# Mutating an antibody Fv against a LURP-one-related protein

The target, a LURP-one-related family protein from Psychrosphaera, or possibly one domain of it: MSRILTIRNKLLSLRGQMDINDEHDQSLFTAKGELSFIFSPTWRIFDSQNKLATIKKKKLTFRPTYSVRSIFGSYTVKRKLLSWTRQYYVVDGMYQGATAIGSLLDLAFTISHGDREISSASEKLISLRDTHVIVVNEDEEPDVLFTTVMMVIMQLDKKNDSVAVSD

The starting Fv: VH: EVQLVESGGGLVQPGGSLRLSCAASGFTISNKNIHWVRQSPGKGLEWVARIRVRSGSTRYADSVKGRFTISADTSKNTAYLQMNSLRAEDTAIYYCSRTRPTFLRALDYWGQGTLVTVSS VL: DIQMTQSPILLSASVGDRVTITCRASQDIYNALAWYQQRTNGSPRLLIYSASNLQSGVPSRFSGSRSGTDFTLTISSLQPEDIADYYCQQYLLSRRTFGAGTKVEIK

Predicted complex (target, then binder):
């Protein structure tokens, strides 16, 4: 059984916040920047009551690197440099070896762990207006949270590219 | 105060059907996950099924998949377990319980249980 | 499925004793483990969630800990009202699984 996540096209508010909803537009998660604006180096993901994960962009790294502490343990996400598509990979923890491949410009990505596809978003799944649709292939909480973490990382990384150098 | 009350248990022959009810009070089930857990004599506890009430999403134990159906009626604040093609090994006390719709929640409130006996 | 191996099956102790019950998961479940108490003729009651967090209203003599895939419920000073069956449960995945239970009795 799959799980549907939705995210508004405007993923960040002026207060440095992302809302992730279900298919009925009910809130599932909120991602918030620690400094309450879009360039915060630390982001946290909450459900209505609890902190589920902390994402911290590491400074002074050769590759863009994100440290994640979640209720399922800690792991590190790195981005490949010099790629025509955005590629991310997980170097440790329960998702060690997982990859996220795609382009936010065409709103398409795939997150995989080994031979298993965990989740995807594609242009064909975009709703009529301001909402992106993400399919998590198994409705299991570890995969749902991991997908959410990767979505936050990809959006934060996209914003950095927009400020610096973007095509 | 939060309460869950199961009903509908009884004696039934193999191959028969029963429908269990789980009436909730002190909270609305519309934003909760409802679970059925059974306890066999001499055995421990076994998770049976859950429903995410808002979305209607269901999951089942392999031992009951295809025979049992979990459902909810928010207007009556009640969840149900339709049990078909019953077998002797389905004999148990059936509890309903809940979790919040948020992540990784333990079963925080349980009903008193209703006994289902499947015997010739 | 994730198997939960619970021990001992039966535990006899005196009032005031420190009691330890263990539960082993067949794979990593991180902190997704709960402990329940079930008194005679009663329903299960949540004691510990997330391996070590005490549920509201549970006496502080109960505690939980984790070392890898090994989980421990400890009663620091056994009381007469603690006579019950105790169960661990993993809830990492939707198909939740329970340990076989530990019966605790007073000598």
């Amino acid at each position: 059984m799959s799980r549907i996540l939705t995210i508004r096209n405007k993923l960040l508010s002026l207060r440095g916040q992302m809302d992730i909803n279900d298919e009925h537009d009910q809130s599932l998660f909120t991602a918030k920047g620690e400094l309450s604006f879009i360039f915060s180096p630390t982001w946290r993901i909450f459900d209505s009551q609890n902190k589920l994960a902390t994402i911290k962009k590491k400074k002074l790294t050769f590759r863009p690197t994100y440290s994640v502490r979640s209720i399922f343990g800690s792991y590190t996400v790195k981005r490949k440099l010099l790629s025509w598509t955005r590629q991310y990979y997980v170097v440790d923890g329960m998702y060690q070896g997982a990859t996220a491949i795609g382009s936010l410009l065409d709103l398409a990505f795939t997150i995989s762990h080994g031979d298993r596809e965990i989740s995807s978003a594609s242009e064909k799944l975009i709703s009529l207006r301001d909402t992106h649709v993400i399919v998590v292939n198994e409705d299991e909480e570890p995969d749902v949270l991991f997908t959410t973490v990767m979505m936050v990382i990809m959006q934060l990384d996209k914003k950095n590219d927009s400020v610096a150098v973007s095509d | 105060e939060v309460q869950l009350v199961e009903s509908g248990g009884g004696l039934v022959q193999p191959g028969g059907s029963l429908r269990l009810s789980c009436a909730a009070s002190g909270f609305t089930i519309s934003n909760k996950n409802i679970h059925w857990v059974r306890q066999s004599p001499g055995k421990g506890l076994e998770w049976v099924a859950r429903i995410r009430v808002r979305s209607g999403s269901t999951r089942y134990a392999d031992s009951v998949k295809g025979r049992f159906t979990i459902s909810a009626d928010t207007s009556k604040n009640t969840a149900y377990l339709q049990m078909n093609s019953l077998r002797a090994e389905d004999t148990a006390i059936y509890y309903c319980s809940r979790t919040r719709p948020t992540f990784l929640r333990a079963l925080d409130y349980w009903g008193q249980g209703t006994l289902v006996t499947v015997s010739s | 499925d994730i198997q939960m191996t619970q021990s001992p099956i039966l535990l006899s102790a005196s009032v005031g004793d420190r009691v330890t019950i263990t539960c082993r998961a067949s794979q990593d479940i991180y902190n997704a483990l709960a402990w329940y108490q079930q008194r005679t003729n009663g329903s299960p009651r949540l004691l510990i969630y997330s391996a070590s967090n005490l549920q509201s209203g549970v006496p502080s003599r109960f505690s939980g800990s984790r070392s890898g895939t090994d989980f421990t419920l400890t009663i620091s000073s056994l009381q007469p009202e603690d006579i019950a069956d105790y169960y661990c449960q993993q809830y990492l995945l939707s198909r939740r699984t329970f340990g076989a239970g530990t019966k605790v009795e007073i000598k």

The target's site combines an acidic stretch (Asp139, Glu140, Glu141), hydrophobic residues (Phe29, Leu52, Ile71, Phe72, Met94, Pro142, Val144, Leu145) and polar ones such as Arg3, Asp47 and Gln49. All structures, and all verdicts on whether binding rises or falls, come from computation, not experiment.

Each step mutates the incumbent, the best design so far. Numbering is sequential along each chain. Residues marked heavy-chain or light-chain are the binder's; unmarked ones are the target's.

## 1. Heavy-chain p.Phe103Arg / light-chain p.Tyr30His

Heavy-chain Phe103, in CDR-H3, nestles among Phe29, Leu52, Glu141, Val144 and Leu145. Light-chain Tyr30, in CDR-L1, rests on Phe72 and Met94. Will the target be bound less tightly?

Result: Yes, far less tightly, the model predicts. No reliable complex emerges. Burying a charge in a greasy pocket is probably costly, though the smaller, more polar histidine may share the blame.

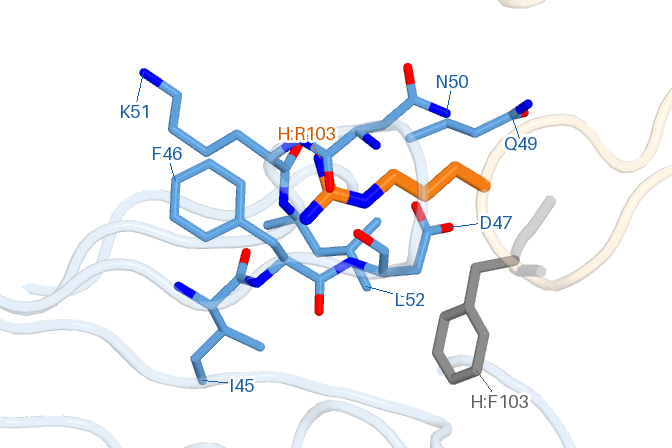
Heavy-chain p.Phe103Arg laid onto the earlier pose near Asp47 and Leu52, with old side chain gray, new orange and target residues blue. Throughout, dashed lines are the polar contacts of just the one model drawn; the text goes by what most predictions agree on, which may be fewer bonds.

## 2. Heavy-chain p.Arg52Phe / p.Ser57Phe

In CDR-H2, heavy-chain Arg52 forms a salt bridge with Asp139 while lying against the like-charged Arg3. Heavy-chain Ser57 hydrogen-bonds to Asp139. What is the expected effect on binding?

Result: Expected to diminish it greatly. The model cannot place the binder with confidence. Neither phenylalanine can replace those polar bonds, which probably leaves Asp139 short of partners.

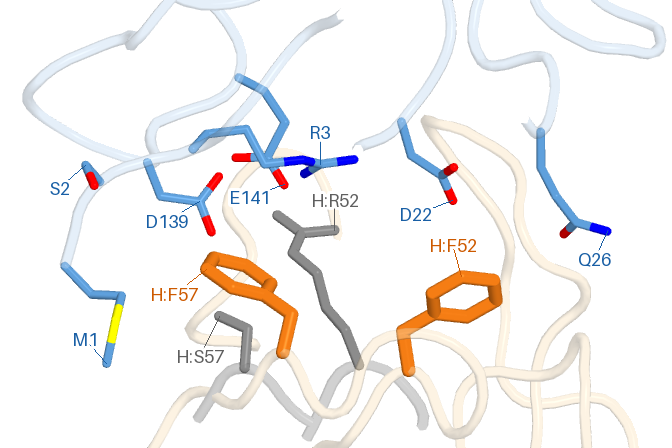
Heavy-chain p.Arg52Phe / p.Ser57Phe near Arg3 and Asp139.

## 3. Light-chain p.Leu93His

Light-chain Leu93, in CDR-L3, only grazes Glu140. Gain, loss or no change?

Result: A large predicted loss. The binding mode becomes uncertain, which so slight a contact does not explain. Perhaps the loop needs a more hydrophobic residue here.

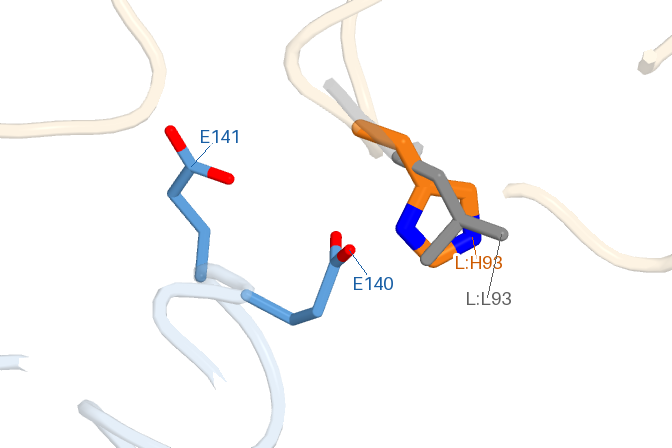
Light-chain p.Leu93His beside Glu140 and Glu141.

## 4. Heavy-chain p.Arg50Lys / p.Phe103Asp

Heavy-chain Arg50, in CDR-H2, pairs with Asp139, and heavy-chain Phe103 fills its pocket. Would this variant hurt the binder's grip?

Result: Yes, it is predicted to weaken it severely. No dependable pose is found. Aspartate would underfill the pocket and bring negative charge near Glu141, while lysine may pair less well with Asp139; their effects cannot be separated.

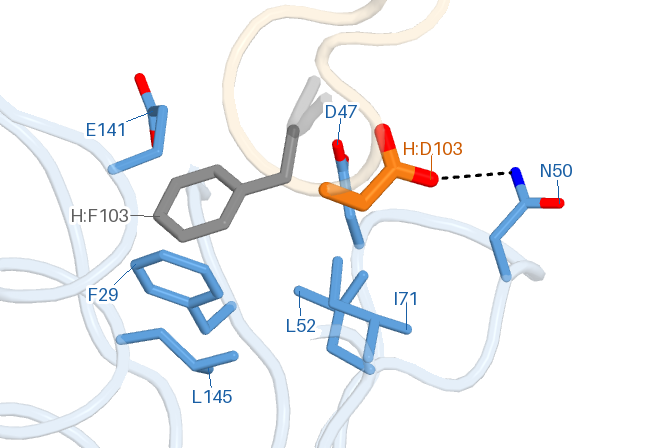
Heavy-chain p.Phe103Asp among Phe29, Leu52, Glu141 and Leu145.

## 5. Heavy-chain p.Arg52Asn / p.Ser57Arg

Heavy-chain Arg52 and Ser57 both hold Asp139. Is this variant predicted to improve on the incumbent?

Result: No, a long step backward. The complex is not confidently modelled. Moving the positive charge along the loop apparently fails to compensate, perhaps because arginine is too bulky for the serine's place.

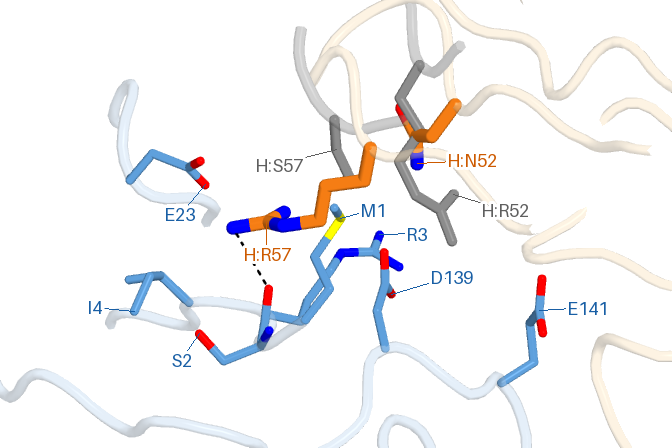
Heavy-chain p.Arg52Asn / p.Ser57Arg near Arg3, Glu23 and Asp139.

## 6. Heavy-chain p.Arg52Lys / p.Leu104Ile

Heavy-chain Arg52 bridges to Asp139. Heavy-chain Leu104, in CDR-H3, leans on Ile71, Phe72 and Glu141, with a backbone hydrogen bond to Glu141. Will the target be bound less tightly?

Result: Yes, much less tightly in the prediction. No trustworthy pose remains. Both mutations are conservative, so shape may matter: lysine lacks arginine's flat, multi-donor tip, and isoleucine branches closer to the backbone.

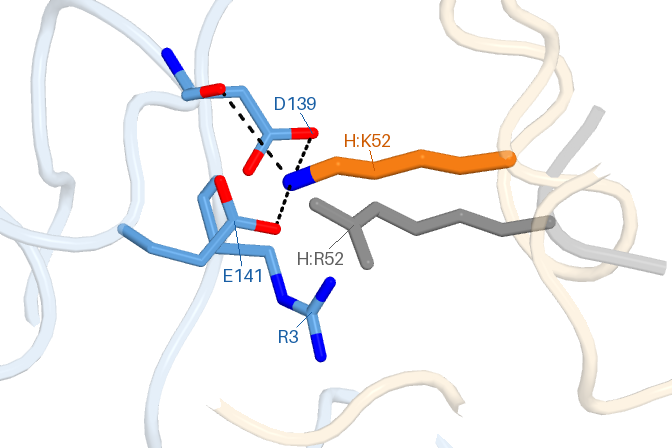
Heavy-chain p.Arg52Lys near Arg3, Asp139 and Glu141.

## 7. Heavy-chain p.Thr102Val / p.Leu104Gly

Heavy-chain Thr102 touches and hydrogen-bonds to Asp47, while heavy-chain Leu104 covers Ile71 and Phe72. What effect on binding is expected?

Result: Expected to diminish it sharply. The binder's placement is unresolved. Valine lacks the hydroxyl and glycine the whole side chain, so CDR-H3 plausibly loses both polar and hydrophobic support.

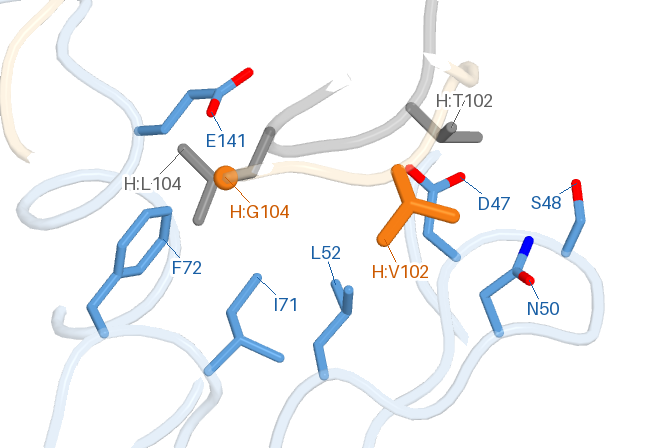
Heavy-chain p.Thr102Val / p.Leu104Gly near Asp47, Ile71 and Phe72.

## 8. Light-chain p.Ser94Tyr

Light-chain Ser94, in CDR-L3, hydrogen-bonds to Glu140 through both backbone and side chain. Gain, loss or no change?

Result: A predicted loss. Tyrosine keeps only the backbone bond, and the salt bridge from heavy-chain Arg59 to Glu140 disappears too. The ring probably crowds a spot that suits a small hydroxyl.

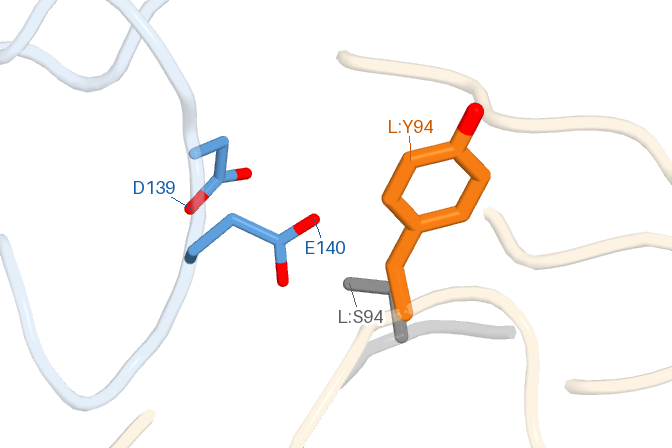
Light-chain p.Ser94Tyr beside Asp139 and Glu140.

## 9. Light-chain p.Leu93Trp

Light-chain Leu93 makes just a glancing contact with Glu140. Would this variant hurt the grip?

Result: No, it is predicted to improve it, and becomes the incumbent. Tryptophan lies against Met94, Glu140 and Pro142. Its broad ring likely covers nonpolar surface that leucine misses and the smaller, polar histidine suits poorly.

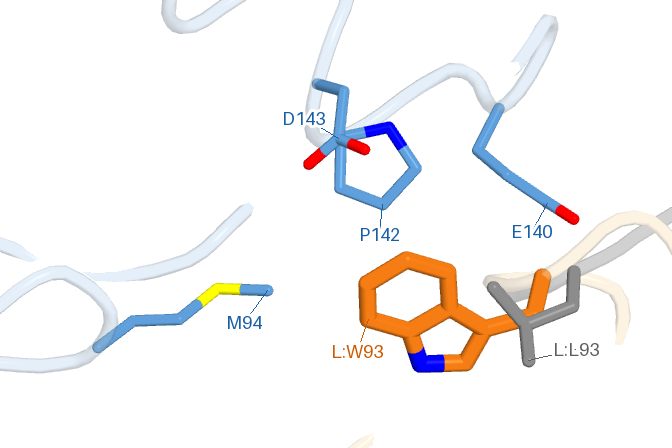
Light-chain p.Leu93Trp with Met94, Glu140 and Pro142.

## 10. Heavy-chain p.Arg100Glu / p.Arg105Thr

Both CDR-H3 arginines contact Gln49 in the starting design. In the incumbent, heavy-chain Arg100 has no stable partner and heavy-chain Arg105 merely brushes Asp47 and Asn50. Is an improvement predicted?

Result: Yes, an improvement, and both mutations carry forward. Heavy-chain Glu100 skims Gln49, and heavy-chain Thr105 makes no lasting contact. Heavy-chain Thr102 gains packing against Gln49, while heavy-chain Leu104 loses its packing against Glu141. These small shifts hardly explain the gain; less positive charge may help the loop settle.

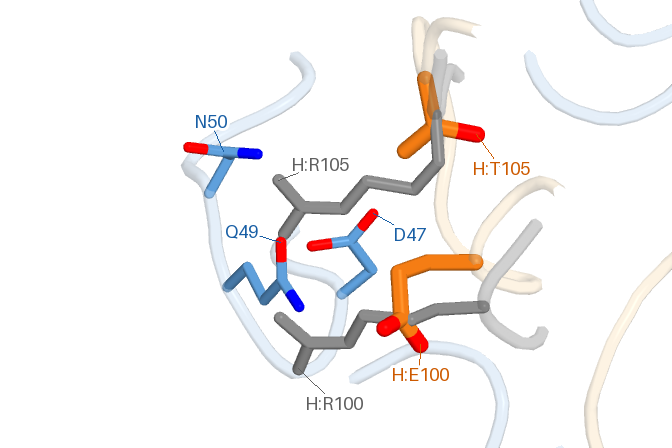
Heavy-chain p.Arg100Glu / p.Arg105Thr near Asp47, Gln49 and Asn50.

## 11. Heavy-chain p.Arg52Glu / p.Gly56Met

Heavy-chain Arg52 sits between the attractive Asp139 and the repulsive Arg3. Heavy-chain Gly56 scarcely reaches Met1. Will the target be bound less tightly?

Result: Yes, less tightly, as modelled. The glutamate forms a salt bridge with Arg3, but the bridge to Asp139 is gone and the methionine finds no regular partner. Asp139 may be the more valuable pairing, although losing glycine could also strain the loop.

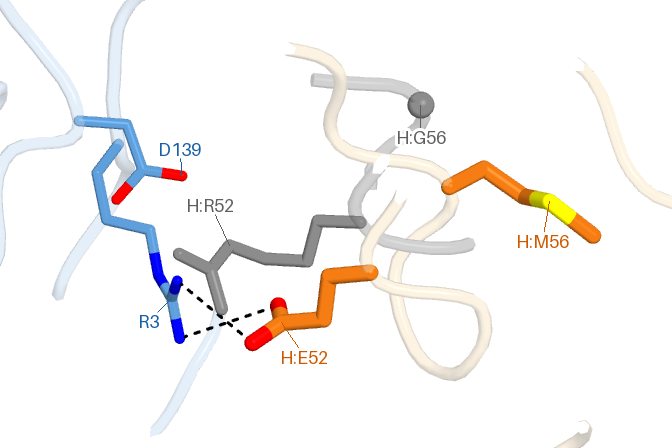
Heavy-chain p.Arg52Glu / p.Gly56Met with Arg3 and Asp139.

## 12. Heavy-chain p.Phe103Tyr / light-chain p.Trp93Arg

Heavy-chain Phe103 now touches Ile71 and Phe72 besides its original pocket, and its backbone bonds to Asp47. Light-chain Trp93 covers Met94, Glu140 and Pro142. What is the expected effect on binding?

Result: Expected to diminish it greatly. The binder shifts. Tyrosine hydrogen-bonds to the Glu141 backbone but packs only against Glu141 and Val144, and arginine just grazes Glu140 and Glu141. Heavy-chain Leu104 loses its backbone bond. A few new contacts elsewhere apparently cannot offset the hydrophobic packing lost at both positions.

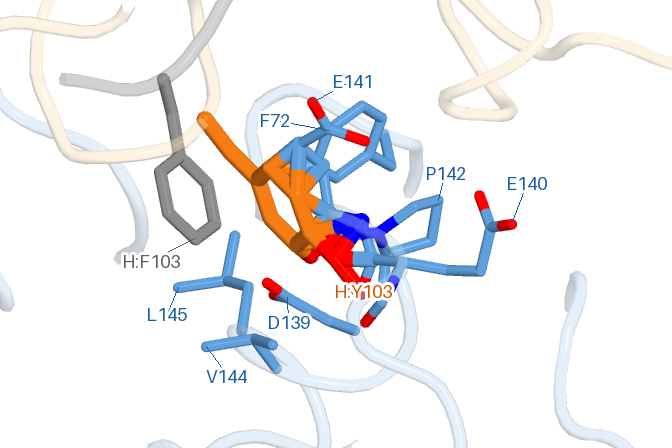
Heavy-chain p.Phe103Tyr near Phe72, Glu141, Val144 and Leu145.

## 13. Heavy-chain p.Glu100Gly

Heavy-chain Glu100 makes only a faint contact with Gln49. Gain, loss or no change?

Result: A large predicted loss. Glycine makes no persistent contact. Heavy-chain Thr102 loses its packing on Asp47 and Gln49, and heavy-chain Phe103 its backbone bond to Asp47, although heavy-chain Arg52 gains a salt bridge to Glu141. Glycine's flexibility probably unsettles CDR-H3.

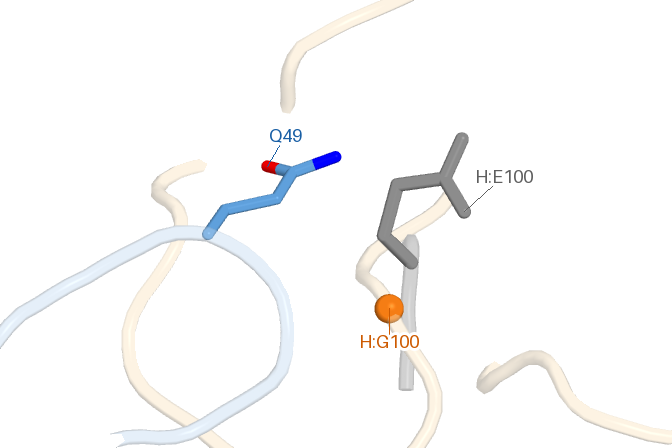
Heavy-chain p.Glu100Gly near Gln49.

## 14. Heavy-chain p.Thr105Arg / light-chain p.Arg95Val

Neither heavy-chain Thr105 nor light-chain Arg95, in CDR-L3, touches the target consistently. Would this variant hurt the grip?

Result: No, it is predicted to improve it, and becomes the incumbent. The restored arginine brushes Gln49, valine makes no firm contact, and packing against Met94 passes from light-chain Trp93 to light-chain Leu92. The contacts leave the gain unexplained, and neither mutation can be credited alone.

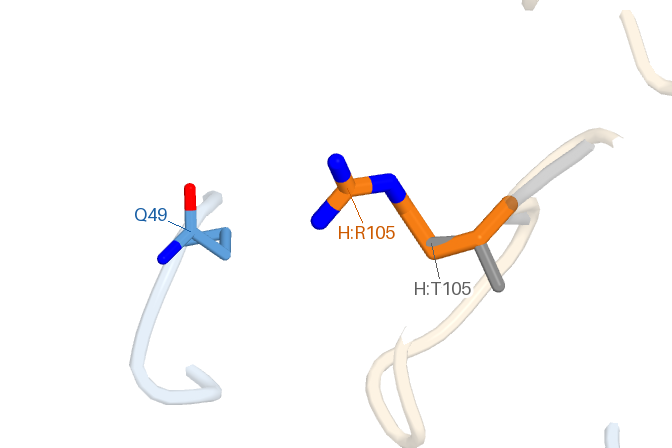
Heavy-chain p.Thr105Arg near Gln49.

## What the target wants

The best design comes from step 14 and carries heavy-chain p.Arg100Glu with light-chain p.Leu93Trp / p.Arg95Val. It is predicted to bind far better than the start, with a confidently modelled interface.

Its sequence: VH: EVQLVESGGGLVQPGGSLRLSCAASGFTISNKNIHWVRQSPGKGLEWVARIRVRSGSTRYADSVKGRFTISADTSKNTAYLQMNSLRAEDTAIYYCSRTEPTFLRALDYWGQGTLVTVSS VL: DIQMTQSPILLSASVGDRVTITCRASQDIYNALAWYQQRTNGSPRLLIYSASNLQSGVPSRFSGSRSGTDFTLTISSLQPEDIADYYCQQYLWSVRTFGAGTKVEIK

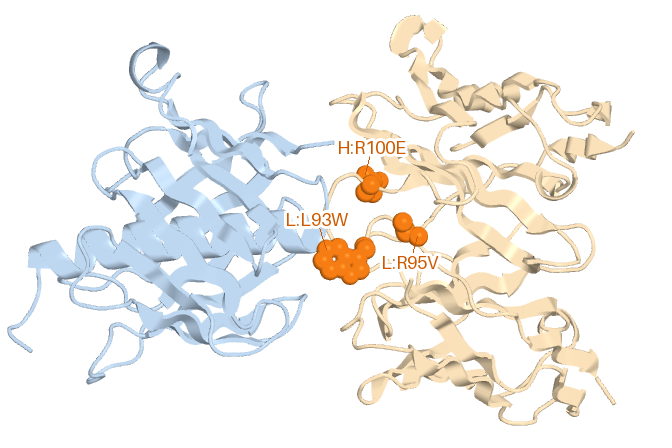
The whole final complex, target pale blue and binder pale orange, with side chains that differ from the start as orange spheres.

The predictions favor a hydrophobic core: heavy-chain Phe103 in the pocket around Phe29, Leu52, Val144 and Leu145, heavy-chain Leu104 on Ile71 and Phe72, and light-chain Tyr30 and Leu92 on Phe72 and Met94. Light-chain position 93 does best with tryptophan's large ring against Glu140 and Pro142.

They also favor positive charges and small hydroxyls around the acidic stretch: heavy-chain Arg50, Arg52 and Ser57 for Asp139, and heavy-chain Arg59 and light-chain Ser94 for Glu140. At the edge, heavy-chain Thr102 rests on Asp47 and Gln49, perhaps steadied by heavy-chain Glu100.

Single mutations argue against histidine at light-chain 93, tyrosine at light-chain 94 and glycine at heavy-chain 100. Every variant replacing heavy-chain Arg52, Phe103 or Leu104 also fares worse in the predictions, even with similar residues, though each includes a second mutation that may contribute.